# Designing a nanobody against 4a-hydroxytetrahydrobiopterin dehydratase

The target is 4a-hydroxytetrahydrobiopterin dehydratase from an unclassified Hydrogenobaculum, possibly one domain of it: MEKLENGWIKNGKSITKTYFLENWDNITEFLIFITNLIKELDHHPDILFHTASKSITIFLTTHSSSGISEKDFEFAKRLDDWMMEHTQ

The starting nanobody, numbered sequentially like the target, is: QVQLVESGGGLVQPGRSLRLSCAASGYISKYSRMAWYRQAPGKQRELVASIVIESYIKYADSVKGRFTISRDNGKNTVYLQMNSLKPEDTAVYYCNVGGRAYWGQGTQVTVSS

Folding the sequences together gives this model.
Amino acid sequence: MEKLENGWIKNGKSITKTYFLENWDNITEFLIFITNLIKELDHHPDILFHTASKSITIFLTTHSSSGISEKDFEFAKRLDDWMMEHTQ
Amino acid sequence: QVQLVESGGGLVQPGRSLRLSCAASGYISKYSRMAWYRQAPGKQRELVASIVIESYIKYADSVKGRFTISRDNGKNTVYLQMNSLKPEDTAVYYCNVGGRAYWGQGTQVTVSS
């Protein structure tokens, strides 16, 4: 397990990060962002939504590359940029 | 990084309309939450309307049916069309992007006969 920048963890052929949200409105807004980003980038992470803890875990990998690619890093950066803008 | 400038406030009679604009300097993603808040004297700041993309829109109950939020991502601008204004709408209106990240200086709206 390898720690990357901004709280991403490399685990073999994938990178992962968990975001904690303050409330249900923030969760809804983040999910709207994520689904639109999936459509824009045509890249489909696995997502685990932990409802009790108000957290969302993102798993990024590129199956056609049999591991991590620039698509994964681009998606990760867009997620981090959105979260930074929407927190202080 | 991002500066927000509100405009369009003023003094109007009850029942009239105003259109607020908030222009951003710098890049704002089309996915960023944009919002209008207001604060009347002696009261806490409250959400008036918010918009994520063009279609996920929320309003405070007190303004539903009278106010319309919209955005023009090409101009980095969010708008608040305020119709059928009432004295209780009197407040300083603040533009917000990103929840807590960026705030404008506010524009005064006064509804009085």

Every structure here, and the effect of every swap, is predicted by computation rather than measured.

1. I53T is predicted to be beneficial and becomes the running best. In CDR2, Ile53 packs against target Ile32, whereas the smaller threonine only grazes target Ile32 and Asn36. Elsewhere, binder Tyr27 settles against target Asp81 and Ser29 gains hydrogen bonds to target Glu85, while Tyr31 loses its backbone bond to target Trp82 and Tyr56 leaves target Glu29. The benefit may come from this resettling of CDR1.

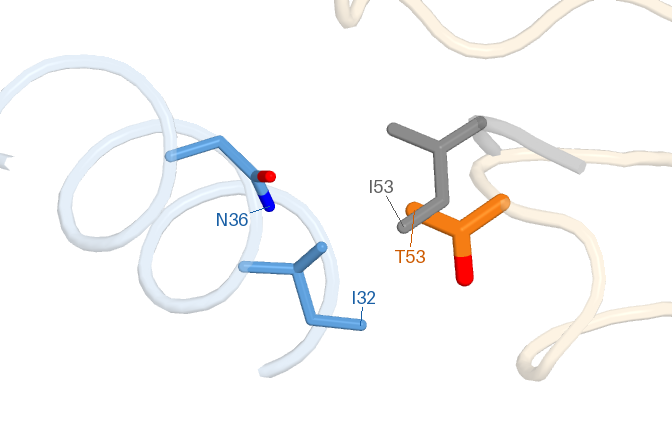
I53T beside target Ile32 and Asn36, with the old side chain gray, the new one orange and target residues blue. The close-ups each come from a single predicted structure, whose polar contacts are dashed; the text counts only contacts that most of the models share.

2. R33H brings a large predicted loss against the running best. Arg33, in CDR1, forms a salt bridge with target Glu29 and a backbone hydrogen bond to target His86. Histidine is shorter and mostly uncharged, so it probably cannot replace that bridge. The mutant has no reliable pose from which to read new contacts.

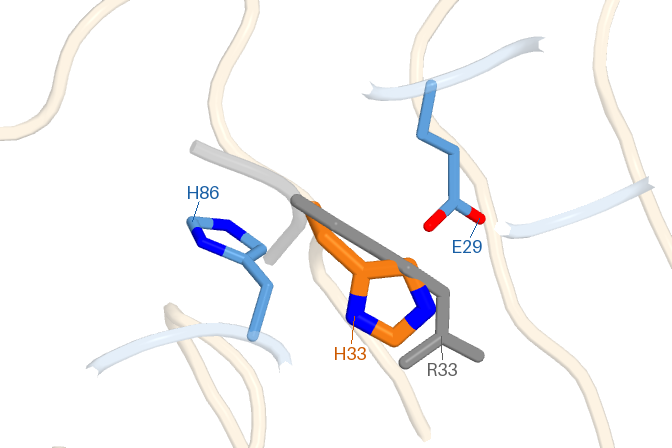
R33H with target Glu29 and His86.

3. S29G underperforms in silico. Ser29, in CDR1, rests on target Trp82 and hydrogen-bonds to target Glu85 through both backbone and side chain. Glycine keeps only a faint contact with Glu85, and binder Tyr31 loses its hydrogen bond to target Glu40. Removing the hydroxyl and making the backbone more flexible plausibly loosens the loop.

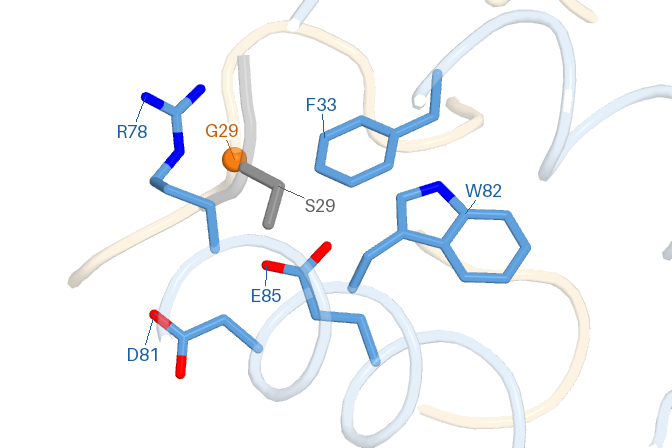
S29G with target Phe33, Arg78, Asp81, Trp82 and Glu85.

4. G99R gives a predicted gain and joins Thr53 in the running best. Gly99, in CDR3, hardly reaches target Glu85. Arginine extends to a helix of the target, hydrogen-bonding to Asn26 and forming a salt bridge with Glu29, although binder Val52 stops packing on Glu29. A long, positive side chain seems well suited to this acidic patch.

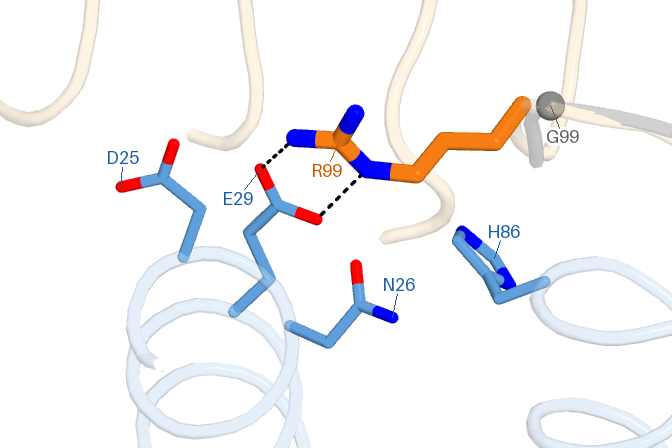
G99R with target Asp25, Asn26, Glu29 and His86.

5. K30R is predicted to be neutral, so the running best keeps lysine. In CDR1, Lys30 only brushes target Phe33, Glu40 and Arg78, while arginine packs on Glu40 and forms a salt bridge with it. An extra salt bridge need not improve a design, perhaps because charged groups give up favorable contacts with water to make it.

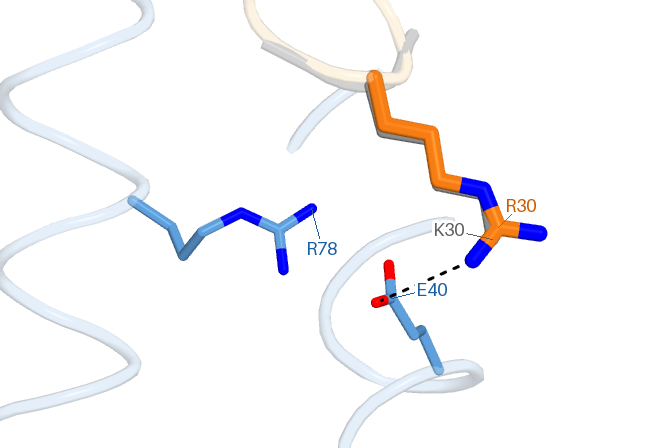
K30R with target Glu40 and Arg78.

6. S32K is predicted to be strongly deleterious. Ser32, in CDR1, hydrogen-bonds to target Glu85; lysine makes a salt bridge there and packs on target Glu85 and His86. Binder Tyr56 and Arg100 also gain contacts, but Tyr27 loses its hold on target Asp81 and Ser29 its hydrogen bond to the backbone of target Trp82. The longer side chain seems to displace its own loop.

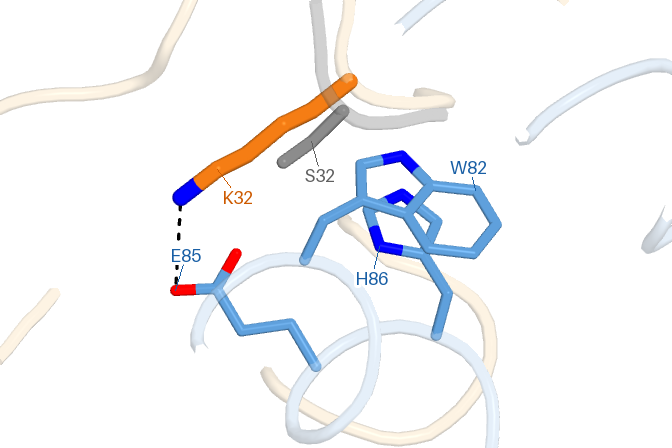
S32K with target Trp82, Glu85 and His86.

7. With Y56D, the predicted loss is large. Tyr56, in CDR2, lays its ring against Thr28 and Ile32 on a target helix. The mutant cannot be placed with confidence, so any explanation rests on chemistry. Aspartate removes the ring and would bring negative charge near target Asp25 and Glu29.

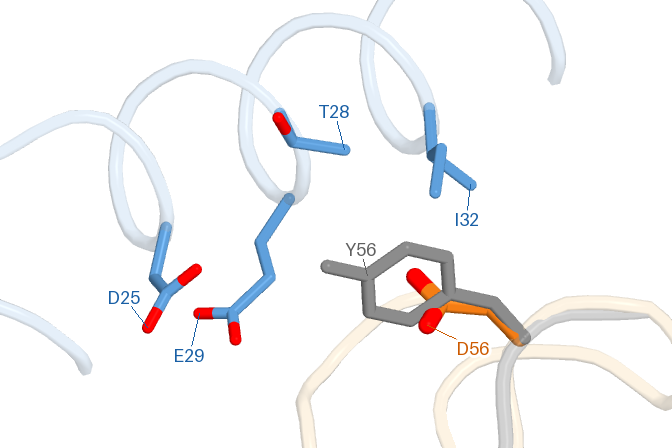
Y56D laid onto the earlier design's pose, with target Asp25, Thr28, Glu29 and Ile32.

8. Y31W outperforms the running best in silico and is carried forward with Thr53 and Arg99. Tyr31, in CDR1, packs on target Phe33 and Asn36 and hydrogen-bonds to target Glu40. Tryptophan gives up that bond but packs on Phe33, Asn36, Leu37 and Glu40. Covering more of this partly hydrophobic helix face appears to be worth more than the polar contact.

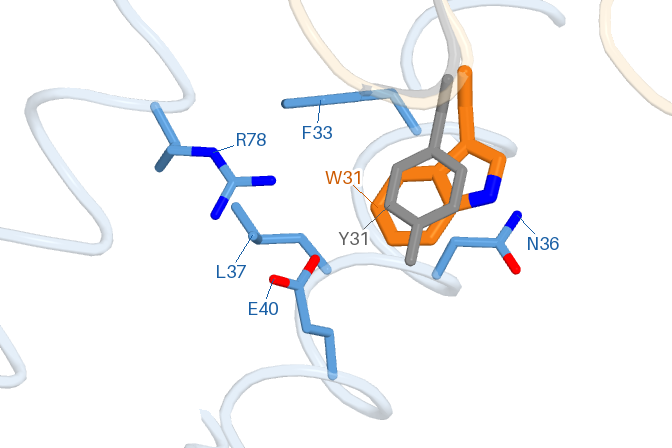
Y31W with target Phe33, Asn36, Leu37, Glu40 and Arg78.

9. S29G, now made alongside Trp31, produces a large predicted loss. Glycine again gives up the packing on target Trp82 and the hydrogen bonds to target Glu85. This time binder Tyr27 trades target Asp81 for a hydrogen bond to Arg78, and binder Lys30 loses the salt bridge it has by now formed with target Glu40. The cost of a swap can evidently depend on the design around it.

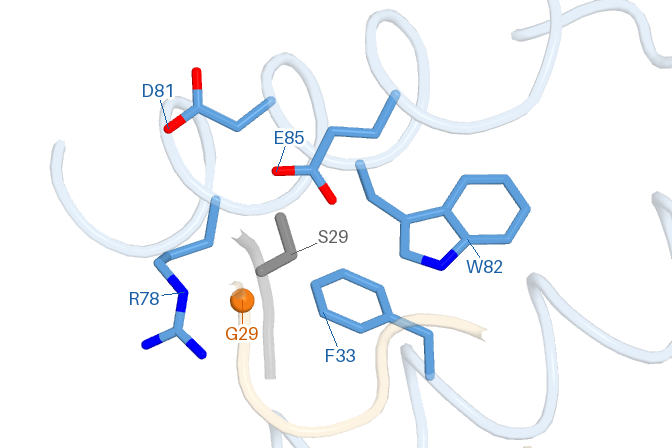
S29G with target Phe33, Arg78, Asp81, Trp82 and Glu85.

10. V52G underperforms by a wide margin in silico. Val52, in CDR2, makes a hydrophobic contact with target Ile32, and glycine has no side chain to offer in its place. No dependable pose emerges for the mutant. Lost packing and a floppier loop are both plausible causes.

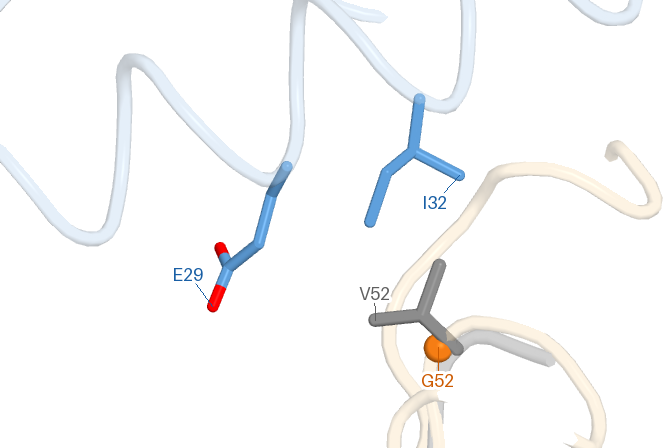
V52G laid onto the earlier design's pose, with target Glu29 and Ile32.

11. For S32R, the prediction is strongly deleterious. Like lysine, arginine replaces the serine's hydrogen bond to target Glu85 with a salt bridge and packs on target Glu85 and His86. Binder Tyr27 again loses target Asp81, and Ser29 comes off target Trp82. Two similar results suggest that this position has little room for a long side chain, even one of complementary charge.

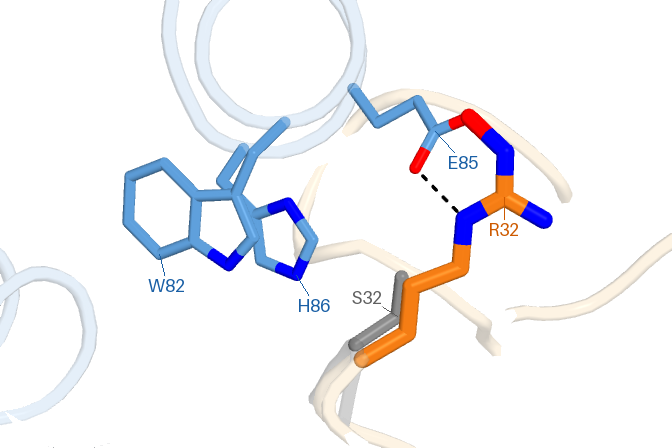
S32R with target Trp82, Glu85 and His86.

12. V52T is predicted to be deleterious. Threonine has nearly the shape of valine and still packs on target Ile32, but one methyl becomes a hydroxyl, probably a poorer partner for that nonpolar side chain. Elsewhere, binder Tyr56 gains packing on target Glu29, while Ala101 in CDR3 loses its backbone-to-backbone hydrogen bond with target Glu85.

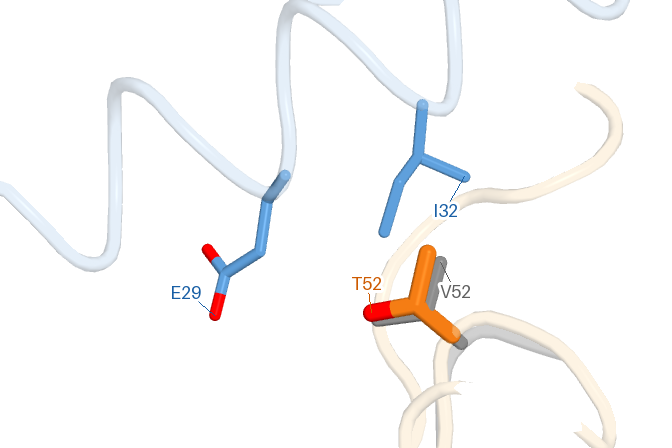
V52T with target Glu29 and Ile32.

13. Y56F also underperforms the running best in silico. Phenylalanine packs on target Thr28 and Ile32 just as tyrosine does, so the contacts do not explain the loss. The missing hydroxyl may suit the polar surroundings, though it makes no evident hydrogen bond to the target in the running best.

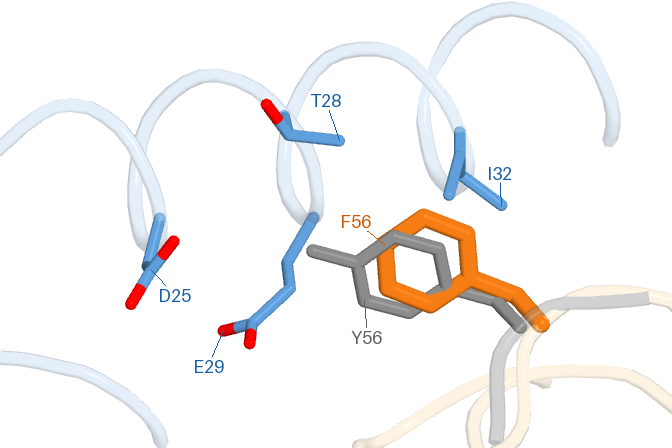
Y56F with target Asp25, Thr28, Glu29 and Ile32.

14. R33T leads to a large predicted loss. Threonine still packs on and hydrogen-bonds to target Glu29, but the salt bridge is gone, as is the backbone bond to target His86. Binder Ala101 also loses its backbone bond with target Glu85. Taken with the histidine mutant, this suggests that arginine's charge and reach both matter here.

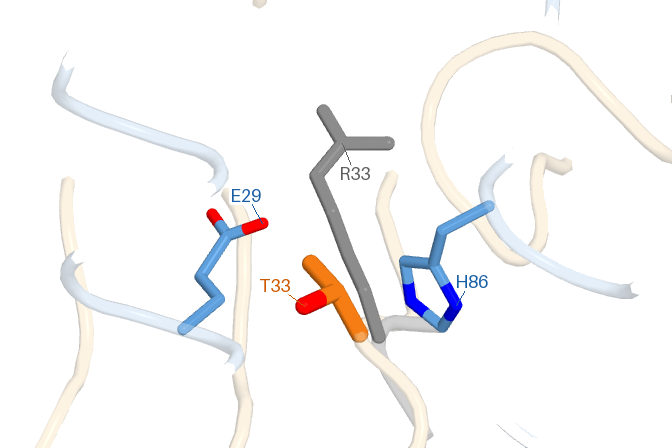
R33T with target Glu29 and His86.

15. V52A is predicted to be strongly deleterious. Alanine loses valine's packing on target Ile32 and merely grazes target Glu29. New contacts from binder Tyr56 to target Asp25 and Glu29, and from the Arg99 backbone to target Glu85, do not compensate. With glycine and alanine both faring worse than threonine, bulk seems to be the first requirement at this position and nonpolar character the second.

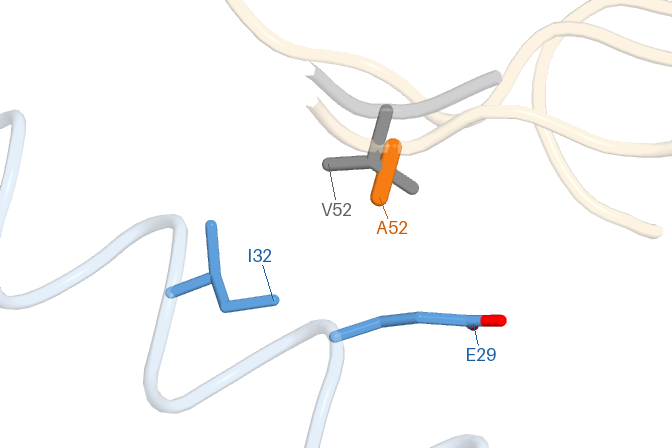
V52A with target Glu29 and Ile32.

16. I28R results in a predicted loss. Ile28, in CDR1, has only a marginal contact with target Glu85, and arginine finds no stable partner on the target. Binder Tyr27 moves from target Asp81 to Glu85 and Ser29 leaves target Trp82, while Arg99 gains packing on target His86. Isoleucine may therefore matter mainly for shaping the loop.

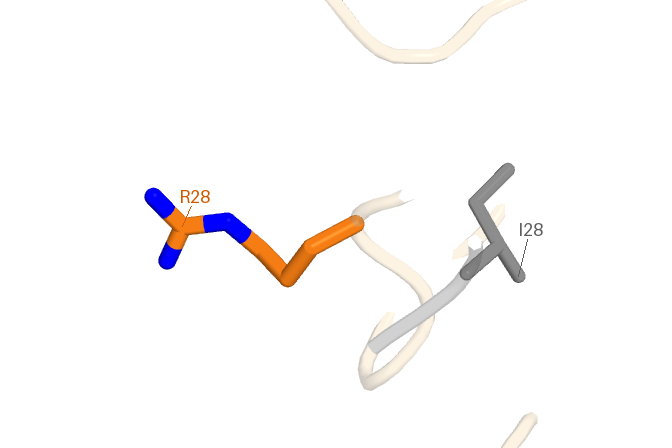
I28R, with the old binder laid onto the new pose and no target residue close enough to draw.

17. S29N underperforms in silico. Asparagine keeps the backbone bond to target Glu85, packs on target Phe33 and Arg78, and hydrogen-bonds to Arg78, which binder Tyr27 now also reaches. However, serine's side-chain bond to Glu85 and its packing on target Trp82 disappear, along with the salt bridge from binder Lys30 to target Glu40. The new contacts apparently do not repay those losses.

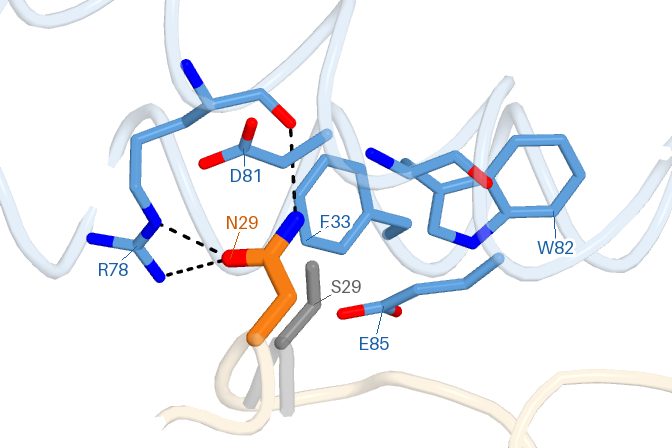
S29N with target Phe33, Arg78, Asp81, Trp82 and Glu85.

18. S29R carries a large predicted loss. Arginine forms salt bridges with target Asp81 and Glu85, but sits near the like charge of target Arg78 and gives up serine's packing on target Trp82. Binder Tyr27 loses Asp81, and Lys30 loses target Glu40. Since smaller and larger replacements all fall short, serine's particular fit is probably what counts.

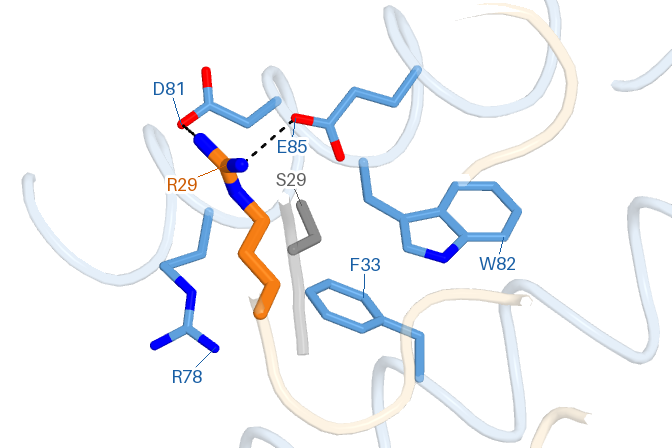
S29R with target Phe33, Arg78, Asp81, Trp82 and Glu85.

19. V97H is predicted to be deleterious. Val97, in CDR3, scarcely contacts target Glu85, whereas histidine packs against it. Binder Trp31 gains a hydrogen bond to target Asn36, but Tyr27 switches from target Asp81 to Arg78 and Ser29 loses target Trp82. Added bulk near Glu85 again seems to unsettle CDR1.

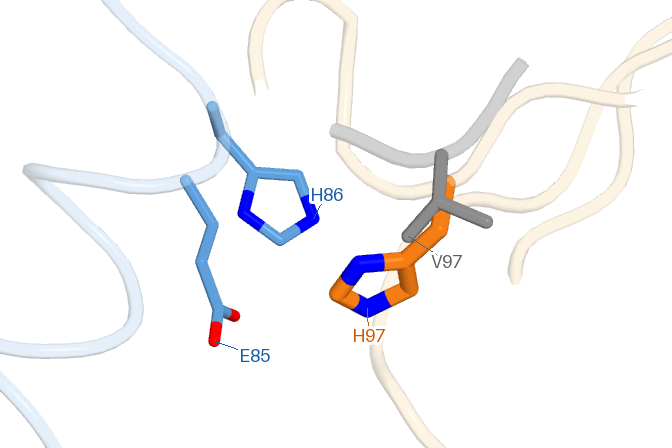
V97H with target Glu85 and His86.

The best design overall is Y31W/I53T/G99R, which has a confidently predicted interface and a large predicted gain over the start: QVQLVESGGGLVQPGRSLRLSCAASGYISKWSRMAWYRQAPGKQRELVASIVTESYIKYADSVKGRFTISRDNGKNTVYLQMNSLKPEDTAVYYCNVGRRAYWGQGTQVTVSS

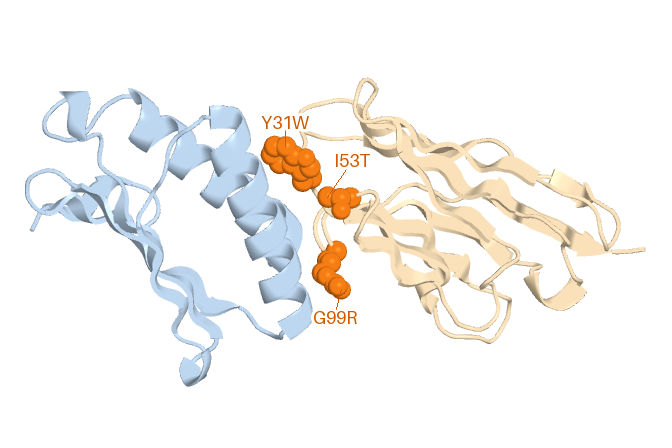
The whole final complex, with the target pale blue, the binder pale orange and side chains that differ from the start as orange spheres.

The predictions favor a binder that covers the target's nonpolar helix face. That means a large aromatic, Trp31, over target Phe33 and Leu37, with Val52 and Tyr56 against target Ile32 and the smaller threonine at neighboring position 53. They also favor positive charge toward the target's acidic residues, especially Arg33 and Arg99 at Glu29. In the final model, binder Lys30, Lys58 and Arg100 add salt bridges to target Glu40, Asp25 and Glu22, respectively.

Near target Glu85, the preference is for small hydrogen-bonding side chains, Ser29 and Ser32. These appear to leave binder Tyr27 seated on target Asp81, while the backbones of binder Gly98 and Ala101 pair with those of target His86 and Glu85.

The swaps to avoid, on these predictions, are those that shrink position 52 or make it polar, or that replace Arg33, Tyr56, Ile28 or Ser29. Added bulk at positions 29, 32 and 97 is also disfavored, even where it offers a new salt bridge.